The starting design is a nanobody that sits across several strands and a neighbouring loop of its target, a DUF3168 domain-containing protein.

Target sequence: MKSLTNELQYKIVQILRNDKDVQSFVDKRIFDQVPEDASFPYISIGSFDITTTPYDCFEIEDVSIQIDVWSRSVGFVEMREISHAVRHCLHNKDFELPNNAAILFIHQISRELRDPDGLTSHAALTFNAVVQIR

Starting nanobody: QVQLQESGGGLVQPGGSLRLSCAASGSTFNIIIMGWYRQVPGKERELVATINVFGDTKFADSARGRFTISRGNAKNTVYLQMNNLKPEDTAVYYCWSREFFRNGEATWGQGTQVTVSS

The two are predicted to dock like this:
């Protein structure tokens, strides 16, 4: 089997880069590895955790995915607008991977943080992907 | 929390048909699988049919070819169409669901009686 996490990451990046609301805030600034000179705002793709749970006759993988939103606008408004756009284009949406695997993304939780520098706002968005292997 | 309500059970003659419905309410967006088990008194619950969030289905051998399972447009309702019913299909039929984030636990309905008898 091909790497599920690599396929999911590629798919997530495609979805985010193709969404007009997300584009309006971050353009194509959606990173696996954030450049040192990255312009704000941007989105980074965090860690993936895979759990195999027996779901009565189906081969389903549960994947936990962190997506981070970074902003240096004053206050939390820009960060929250980007977070909303990310959730809107992923939450409760079905997609397919190339090898006939089906994906459903579900938003789990958002945490809002201010970095120690006092200038950077950060939202940590946790999604779960339900992946049916066919 | 998800709650499940079954309907559609009853008395039917051999060779007849029934359609069971199960409506889910509450936090239903986390439902991954819905389906039906049945239980004859004194025996353990046995799988009848399941359907996942993507529309894939599975059936027990005793149900294959005679029963079909489908989901409603809103995906919060599951239907079991039972055709060519036999006396051995007599049981209490339970709707159940599995949700992610509740690893290892199923939600069960109250059950609906199906009786196949002359």
């Amino acid at each position: 089997m091909k790497s599920l996490t690599n396929e999911l990451q590629y798919k997530i990046v495609q979805i985010l880069r193709n969404d007009k609301d997300v584009q309006s805030f971050v353009d194509k600034r959606i990173f696996d590895q954030v450049p040192e000179d990255a312009s704000f705002p941007y989105i980074s793709i965090g860690s993936f955790d895979i759990t195999t749970t027996p779901y009565d006759c189906f081969e389903i993988e549960d994947v936990s995915i962190q997506i981070d939103v970074w902003s240096r606008s004053v206050g939390f408004v820009e960060m929250r607008e980007i977070s909303h756009a990310v959730r809107h284009c992923l939450h409760n949406k079905d997609f397919e991977l190339p090898n006939n695997a089906a994906i459903l993304f579900i938003h789990q939780i958002s945490r809002e943080l201010r970095d120690p520098d006092g200038l950077t706002s950060h939202a940590a968005l946790t999604f779960n992907a339900v992946v049916q292997i066919r | 929390q998800v709650q499940l309500q079954e309907s559609g059970g009853g008395l039917v003659q051999p060779g007849g048909s029934l359609r069971l419905s199960c409506a889910a309410s509450g936090s239903t967006f986390n439902i991954i699988i819905m389906g039906w088990y049945r239980q004859v008194p004194g025996k353990e619950r046995e799988l009848v049919a399941t359907i996942n969030v993507f529309g894939d289905t599975k059936f027990a051998d005793s149900a294959r070819g005679r029963f079909t399972i489908s989901r409603g447009n809103a995906k919060n309702t599951v239907y079991l169409q039972m055709n060519n019913l036999k006396p051995e299909d007599t049981a209490v039929y339970y709707c159940w669901s599995r949700e992610f984030f509740r690893n290892g636990e199923a939600t069960w309905g109250q059950g609906t009686q199906v009786t196949v008898s002359s």

All structures and outcomes here are model predictions, so experiments might show different effects on binding. Residues are numbered sequentially along each chain, not by an antibody scheme.

All three binding loops, the CDRs, take part. In CDR1, I32 and I33 lie against the target's Y55. In CDR2, F54 covers a hydrophobic patch around the target's L104, while the binder's D56 forms a salt bridge with the target's R134. In CDR3, R98 pairs with the target's own D56, and F100 and F101 rest on the target's I106 and N128.

Q: What does V53→W in CDR2 do to the starting design?

A: Predicted binding is stronger. Valine touches only the target's L104. Tryptophan keeps that contact and adds a hydrogen bond to the target's D94, and the binder's N30 now engages target residues N92, L104 and I106. A large ring with an NH donor seems to suit a spot where a hydrophobic side chain lies near an acidic one. This becomes the best design so far.

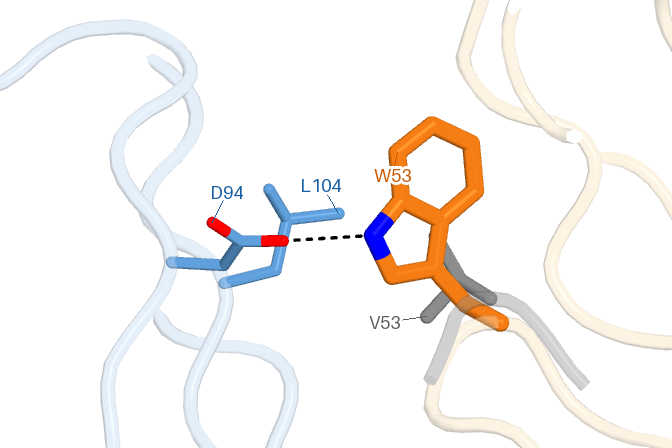
V53→W beside the target's D94 and L104, with the old side chain in gray, the new one in orange and target residues in blue. In every panel, a dashed line is a polar contact in that particular model; the text follows the consensus of the predictions, so the two can differ.

Q: How does the binder fare with D56→L in CDR2?

A: Computed binding goes down. Leucine still meets the target's F58 and also reaches its Q132, but cannot form the salt bridge to its R134. The hydrogen bond from W53 to the target's D94 disappears too. The added nonpolar contact apparently cannot repay these polar losses, and aspartate stays.

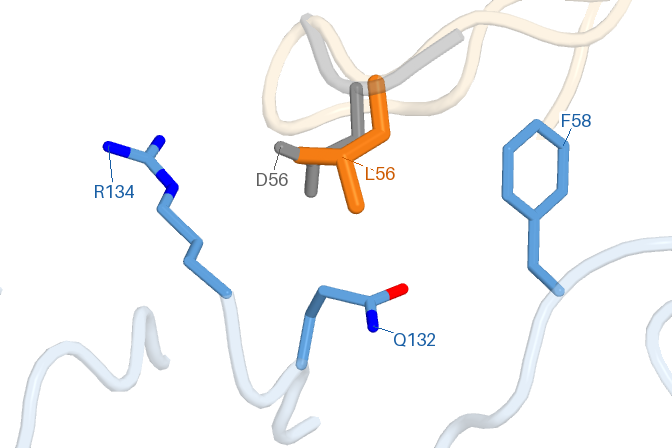
D56→L with the target's F58, Q132 and R134.

Q: What if N30→G in CDR1 comes together with F101→L in CDR3?

A: The pair gives a predicted loss and is dropped. Glycine gives up asparagine's hydrogen bond to the target's N92 and its contacts with the target's L104 and I106. Leucine touches the target's Q108 and N128 just as phenylalanine does. That points toward position 30, though this step cannot separate the mutations.

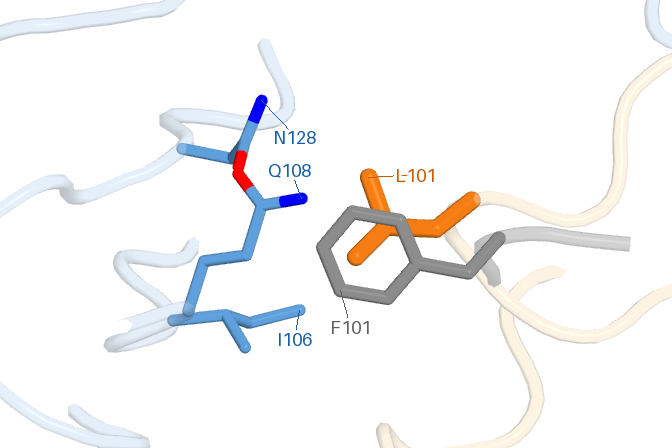
F101→L near the target's I106, Q108 and N128.

Q: What comes of T57→F in CDR2?

A: Predicted binding is about the same. Threonine only grazes the target's F58, and the much larger phenylalanine does no more. An aromatic ring probably has little to offer where it finds no surface to cover, so T57 remains.

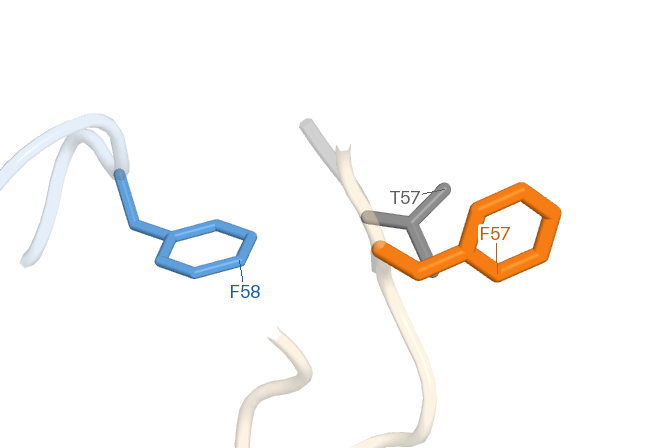
T57→F alongside the target's F58.

Q: How about F29→Y in CDR1 with R98→Q in CDR3?

A: This is a predicted gain, and both mutations carry forward. Arginine's salt bridge to the target's D56 gives way to hydrogen bonds from glutamine to the backbone of the target's P54 and D56, while contact with its Y55 persists. Tyrosine brushes the target's I106 and Q108, where F29 by now has no steady contact. Meanwhile F100 picks up the target's Q108, and F101 lets go of the target's Q108 and N128. A neutral amide may fit this target loop better than a long charged side chain, but neither mutation is tested alone.

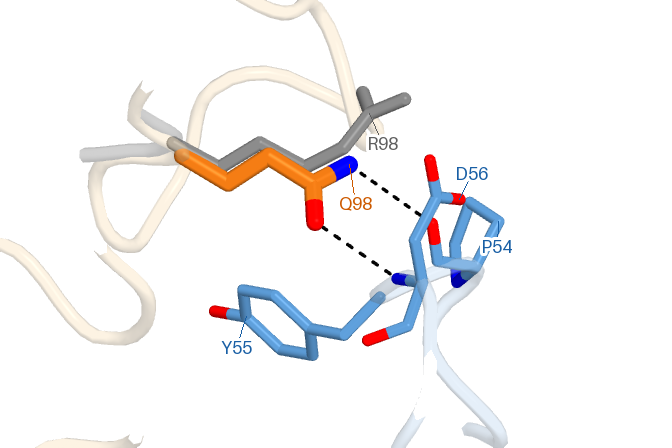
R98→Q with the target's P54, Y55 and D56.

Q: What is the effect of W53→I in CDR2?

A: Predicted binding is weaker. Isoleucine maintains contact with the target's L104 but has no side-chain donor for its D94, and N30 loses its hold on the target's N92, L104 and I106. New contacts elsewhere, including F54 with the target's V130, do not compensate. Tryptophan stays, and it seems to help seat CDR1 as well as making its own bond.

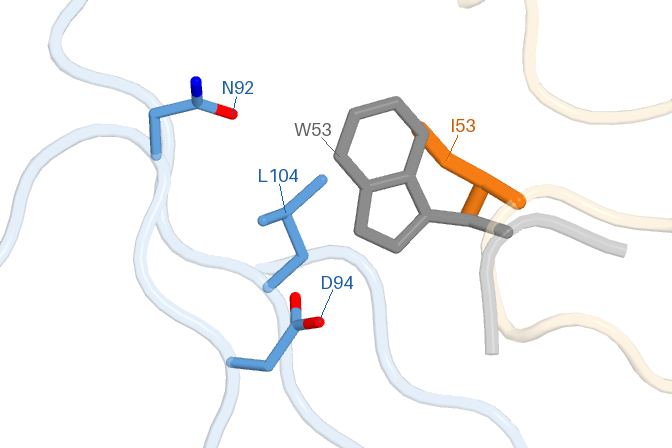
W53→I with the target's N92, D94 and L104.

Q: Where does N30→S in CDR1 lead?

A: Computed binding hardly moves. Serine preserves the hydrogen bond to the target's N92 but not the contacts with its L104 and I106. At the same time, Y29 settles against the target's I106 and W53 against its D94, which may even things out. A small polar residue appears sufficient here, though the best design so far keeps N30.

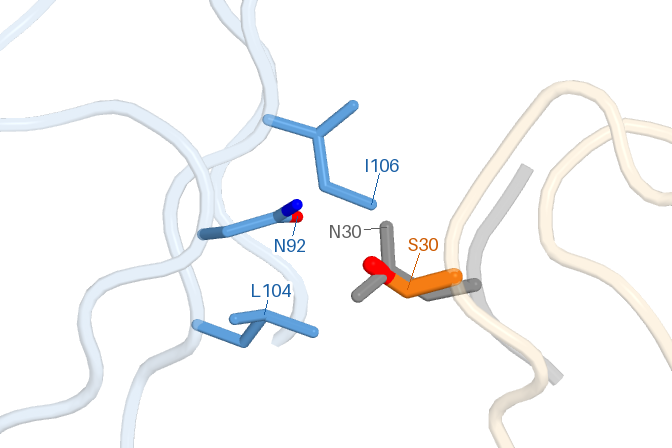
N30→S beside the target's N92, L104 and I106.

Q: What happens with F101→G in CDR3?

A: Computed binding goes up. At this stage F101 only skims the target's Y55, and glycine does the same, while Y29 gains firmer contact with the target's I106. The local contacts explain little. Removing an underused ring, or allowing a more flexible backbone, may let the loops settle. G101 joins the best design so far.

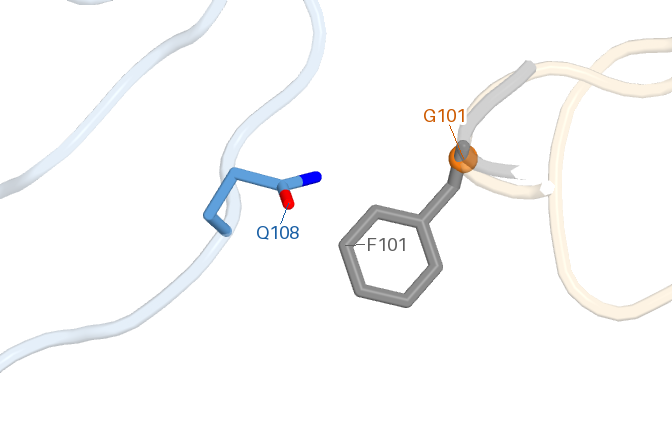
F101→G shown with the target's Q108.

Q: What do Y29→W in CDR1 and D56→E in CDR2 do together?

A: They weaken predicted binding, so neither is kept. Tryptophan meets the target's N92 instead of its I106, and N30 loses contact with the target's L104. Glutamate retains the salt bridge to the target's R134 and the contact with its F58, and adds its Q132. Disturbed CDR1 packing is a plausible cause, but the longer acid could also carry a cost.

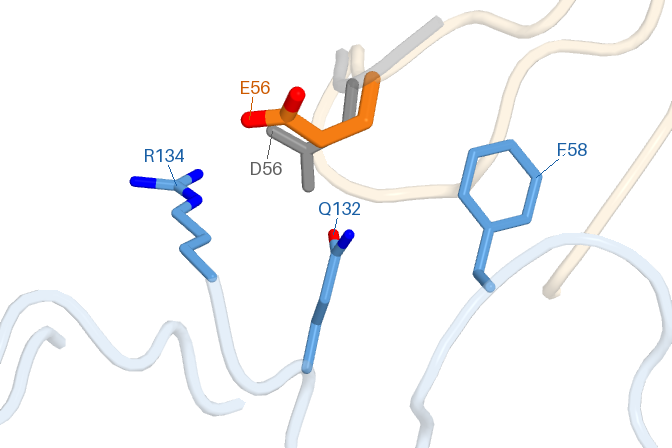
D56→E among the target's F58, Q132 and R134.

Q: How does the design respond to I51→Y in CDR2?

A: With a large predicted loss. Isoleucine makes only glancing contact with the target's F58, and tyrosine has no steady contact at all. Y29 slips off the target's I106, while the binder's D56 gains a hydrogen bond to the target's Q132. These shifts hardly explain so big a drop. Position 51 usually faces a nanobody's core, where a different shape could distort CDR2. Isoleucine stays.

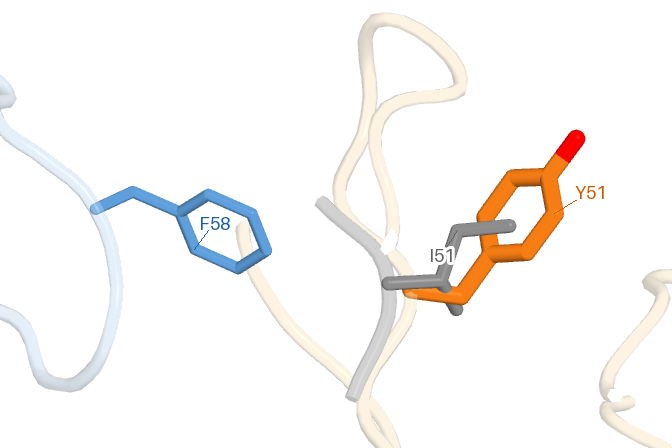
I51→Y with the target's F58.

Q: What follows from F100→L and G104→V, both in CDR3?

A: Predicted binding is weaker, and the pair is set aside. Phenylalanine spans the target's I106, Q108, N128 and V130, of which leucine reaches only I106. Valine adds contact with the target's T53 and Y55, and new hydrogen bonds form to that same loop, but Y29 leaves the target's I106. Reduced coverage of the strands may outweigh the additions, although valine's own effect is unknown.

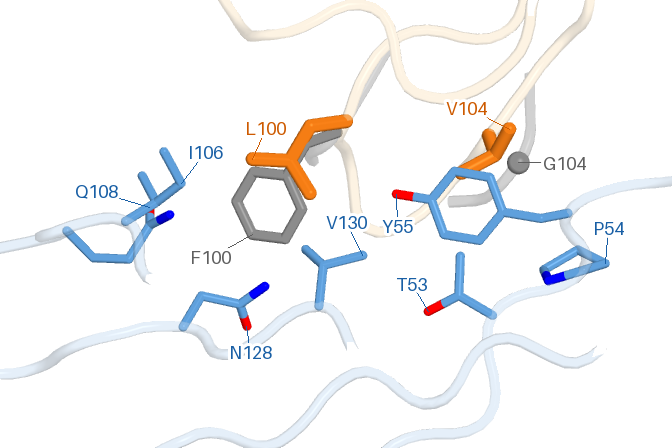
F100→L and G104→V with the target's T53, P54, Y55, I106, Q108, N128 and V130.

Q: And I51→L in CDR2?

A: Computed binding goes down. Leucine grazes the target's F58 just as isoleucine does, and Y29 again loses the target's I106. Since merely moving a branch along the side chain has a cost, this position probably supports the loop through its exact shape. I51 is retained.

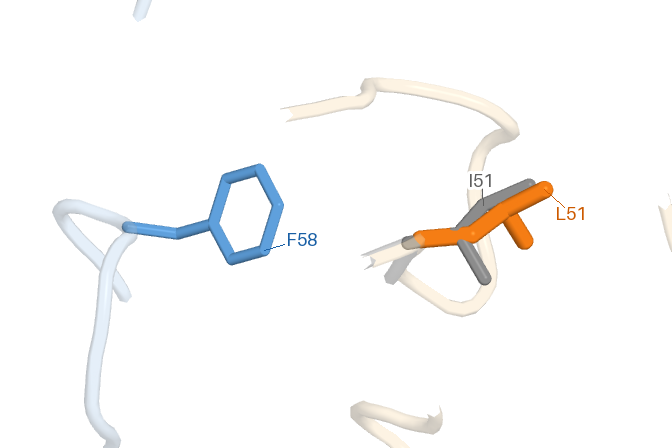
I51→L near the target's F58.

Q: What results from combining D56→T in CDR2 with F100→V in CDR3?

A: Predicted binding is far weaker. Threonine keeps contact with the target's F58 and hydrogen bonds to its Q132, but the salt bridge to its R134 is gone. Valine only faintly reaches the strand surface that phenylalanine covers. Loosening separate parts of the interface at once may explain the size of the drop, though each mutation's share is unclear. Neither carries forward.

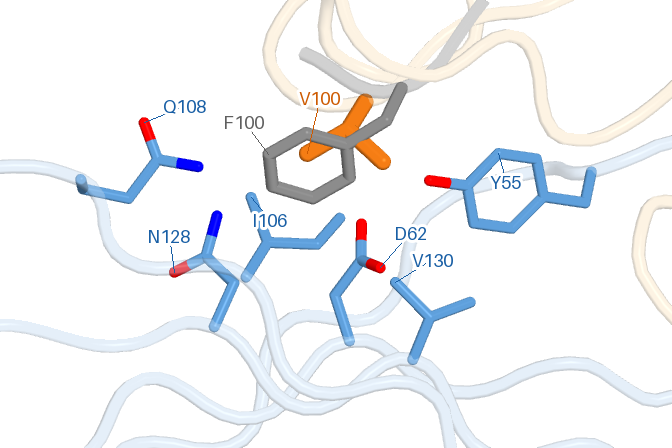
F100→V with the target's Y55, D62, I106, Q108, N128 and V130.

Q: What does I32→M in CDR1 bring?

A: A predicted loss. Methionine keeps isoleucine's contacts with the target's Y55 and V130 and extends to its L104. However, I33 parts from the target's I60, and the framework residue L47 from the target's C57. The longer side chain seems to gain its reach at the expense of the fit elsewhere, so I32 stays.

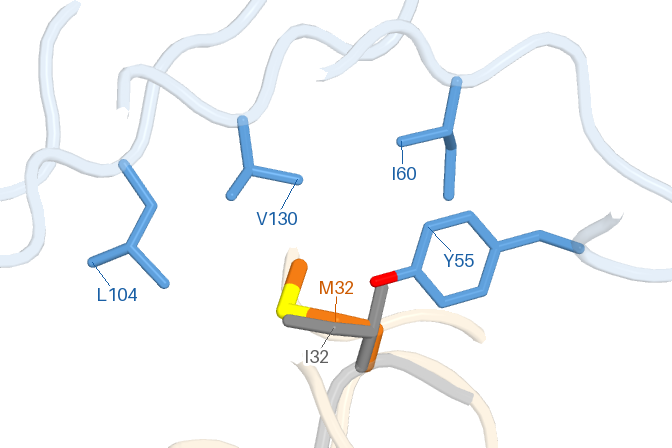
I32→M among the target's Y55, I60, L104 and V130.

Q: How does F100→D in CDR3 turn out?

A: Computed binding falls. Aspartate touches the target's I106 but gives up its Q108, N128 and V130, and Y29 also loses contact with I106. New hydrogen bonds to the target's Y55 and the backbone of its C57 do not make up the difference. This single mutation supports the idea that the patch prefers a broad ring, and F100 is kept.

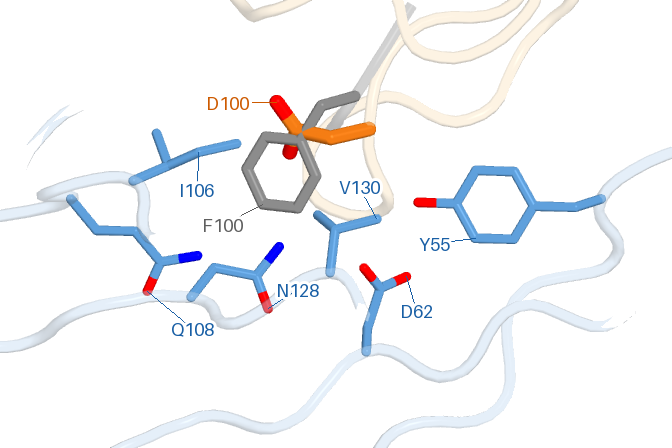
F100→D with the target's Y55, D62, I106, Q108, N128 and V130.

Q: What about E99→D in CDR3?

A: Predicted binding is essentially unchanged. Either acid makes only marginal contact with the target's Y55, so shortening the side chain while keeping its charge alters little at the interface. E99 remains.

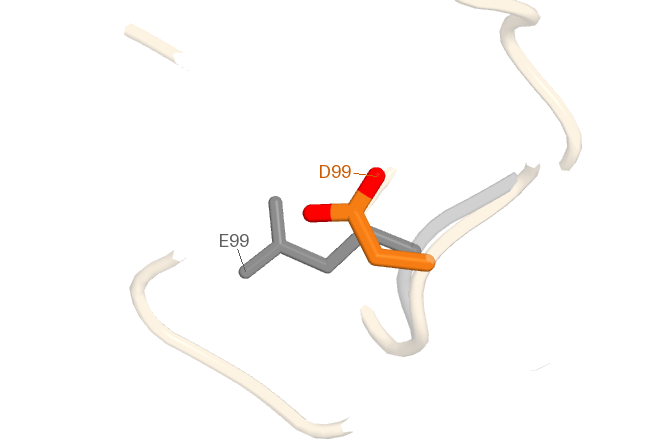
E99→D, with no target residue close enough to be drawn.

The best design overall carries F29→Y, V53→W, R98→Q and F101→G. Its predicted binding is far stronger than that of the starting design, and its interface is modelled with confidence.

Final nanobody: QVQLQESGGGLVQPGGSLRLSCAASGSTYNIIIMGWYRQVPGKERELVATINWFGDTKFADSARGRFTISRGNAKNTVYLQMNNLKPEDTAVYYCWSQEFGRNGEATWGQGTQVTVSS

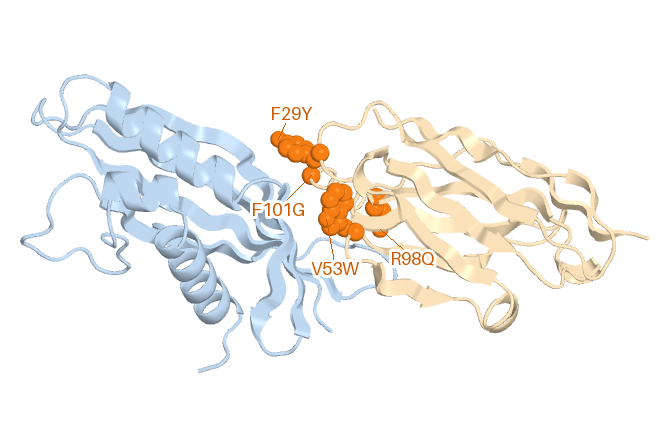
The whole final complex, with the target in pale blue, the binder in pale orange and the side chains that differ from the start as orange spheres.

On the target's strands, the predictions favor broad aromatic side chains with polar partners at the edges. W53 covers the target's L104 and bonds to its D94, F54 fills the adjoining hydrophobic patch, and F100 spreads over the target's I106, Q108, N128 and V130. Binder position 30 suits a small residue that can hydrogen bond to the target's N92, with asparagine and serine performing about equally.

Around the target's loop, they favor I32 and I33 against the target's Y55, and aspartate at binder position 56, beside the target's F58 and paired with its R134. Q98, which bonds to that loop's backbone, is favored in combination with Y29. Glycine does better than phenylalanine at binder position 101 in that setting, while the mutations tried at 57 and 99 make little difference.

The predictions argue against trading the binder's rings at 53 and 100 for smaller side chains, removing its charge at 56, lengthening I32 or reshaping I51. As those last two positions suggest, a side chain can gain a contact and still lower predicted binding, or matter greatly while scarcely meeting the target.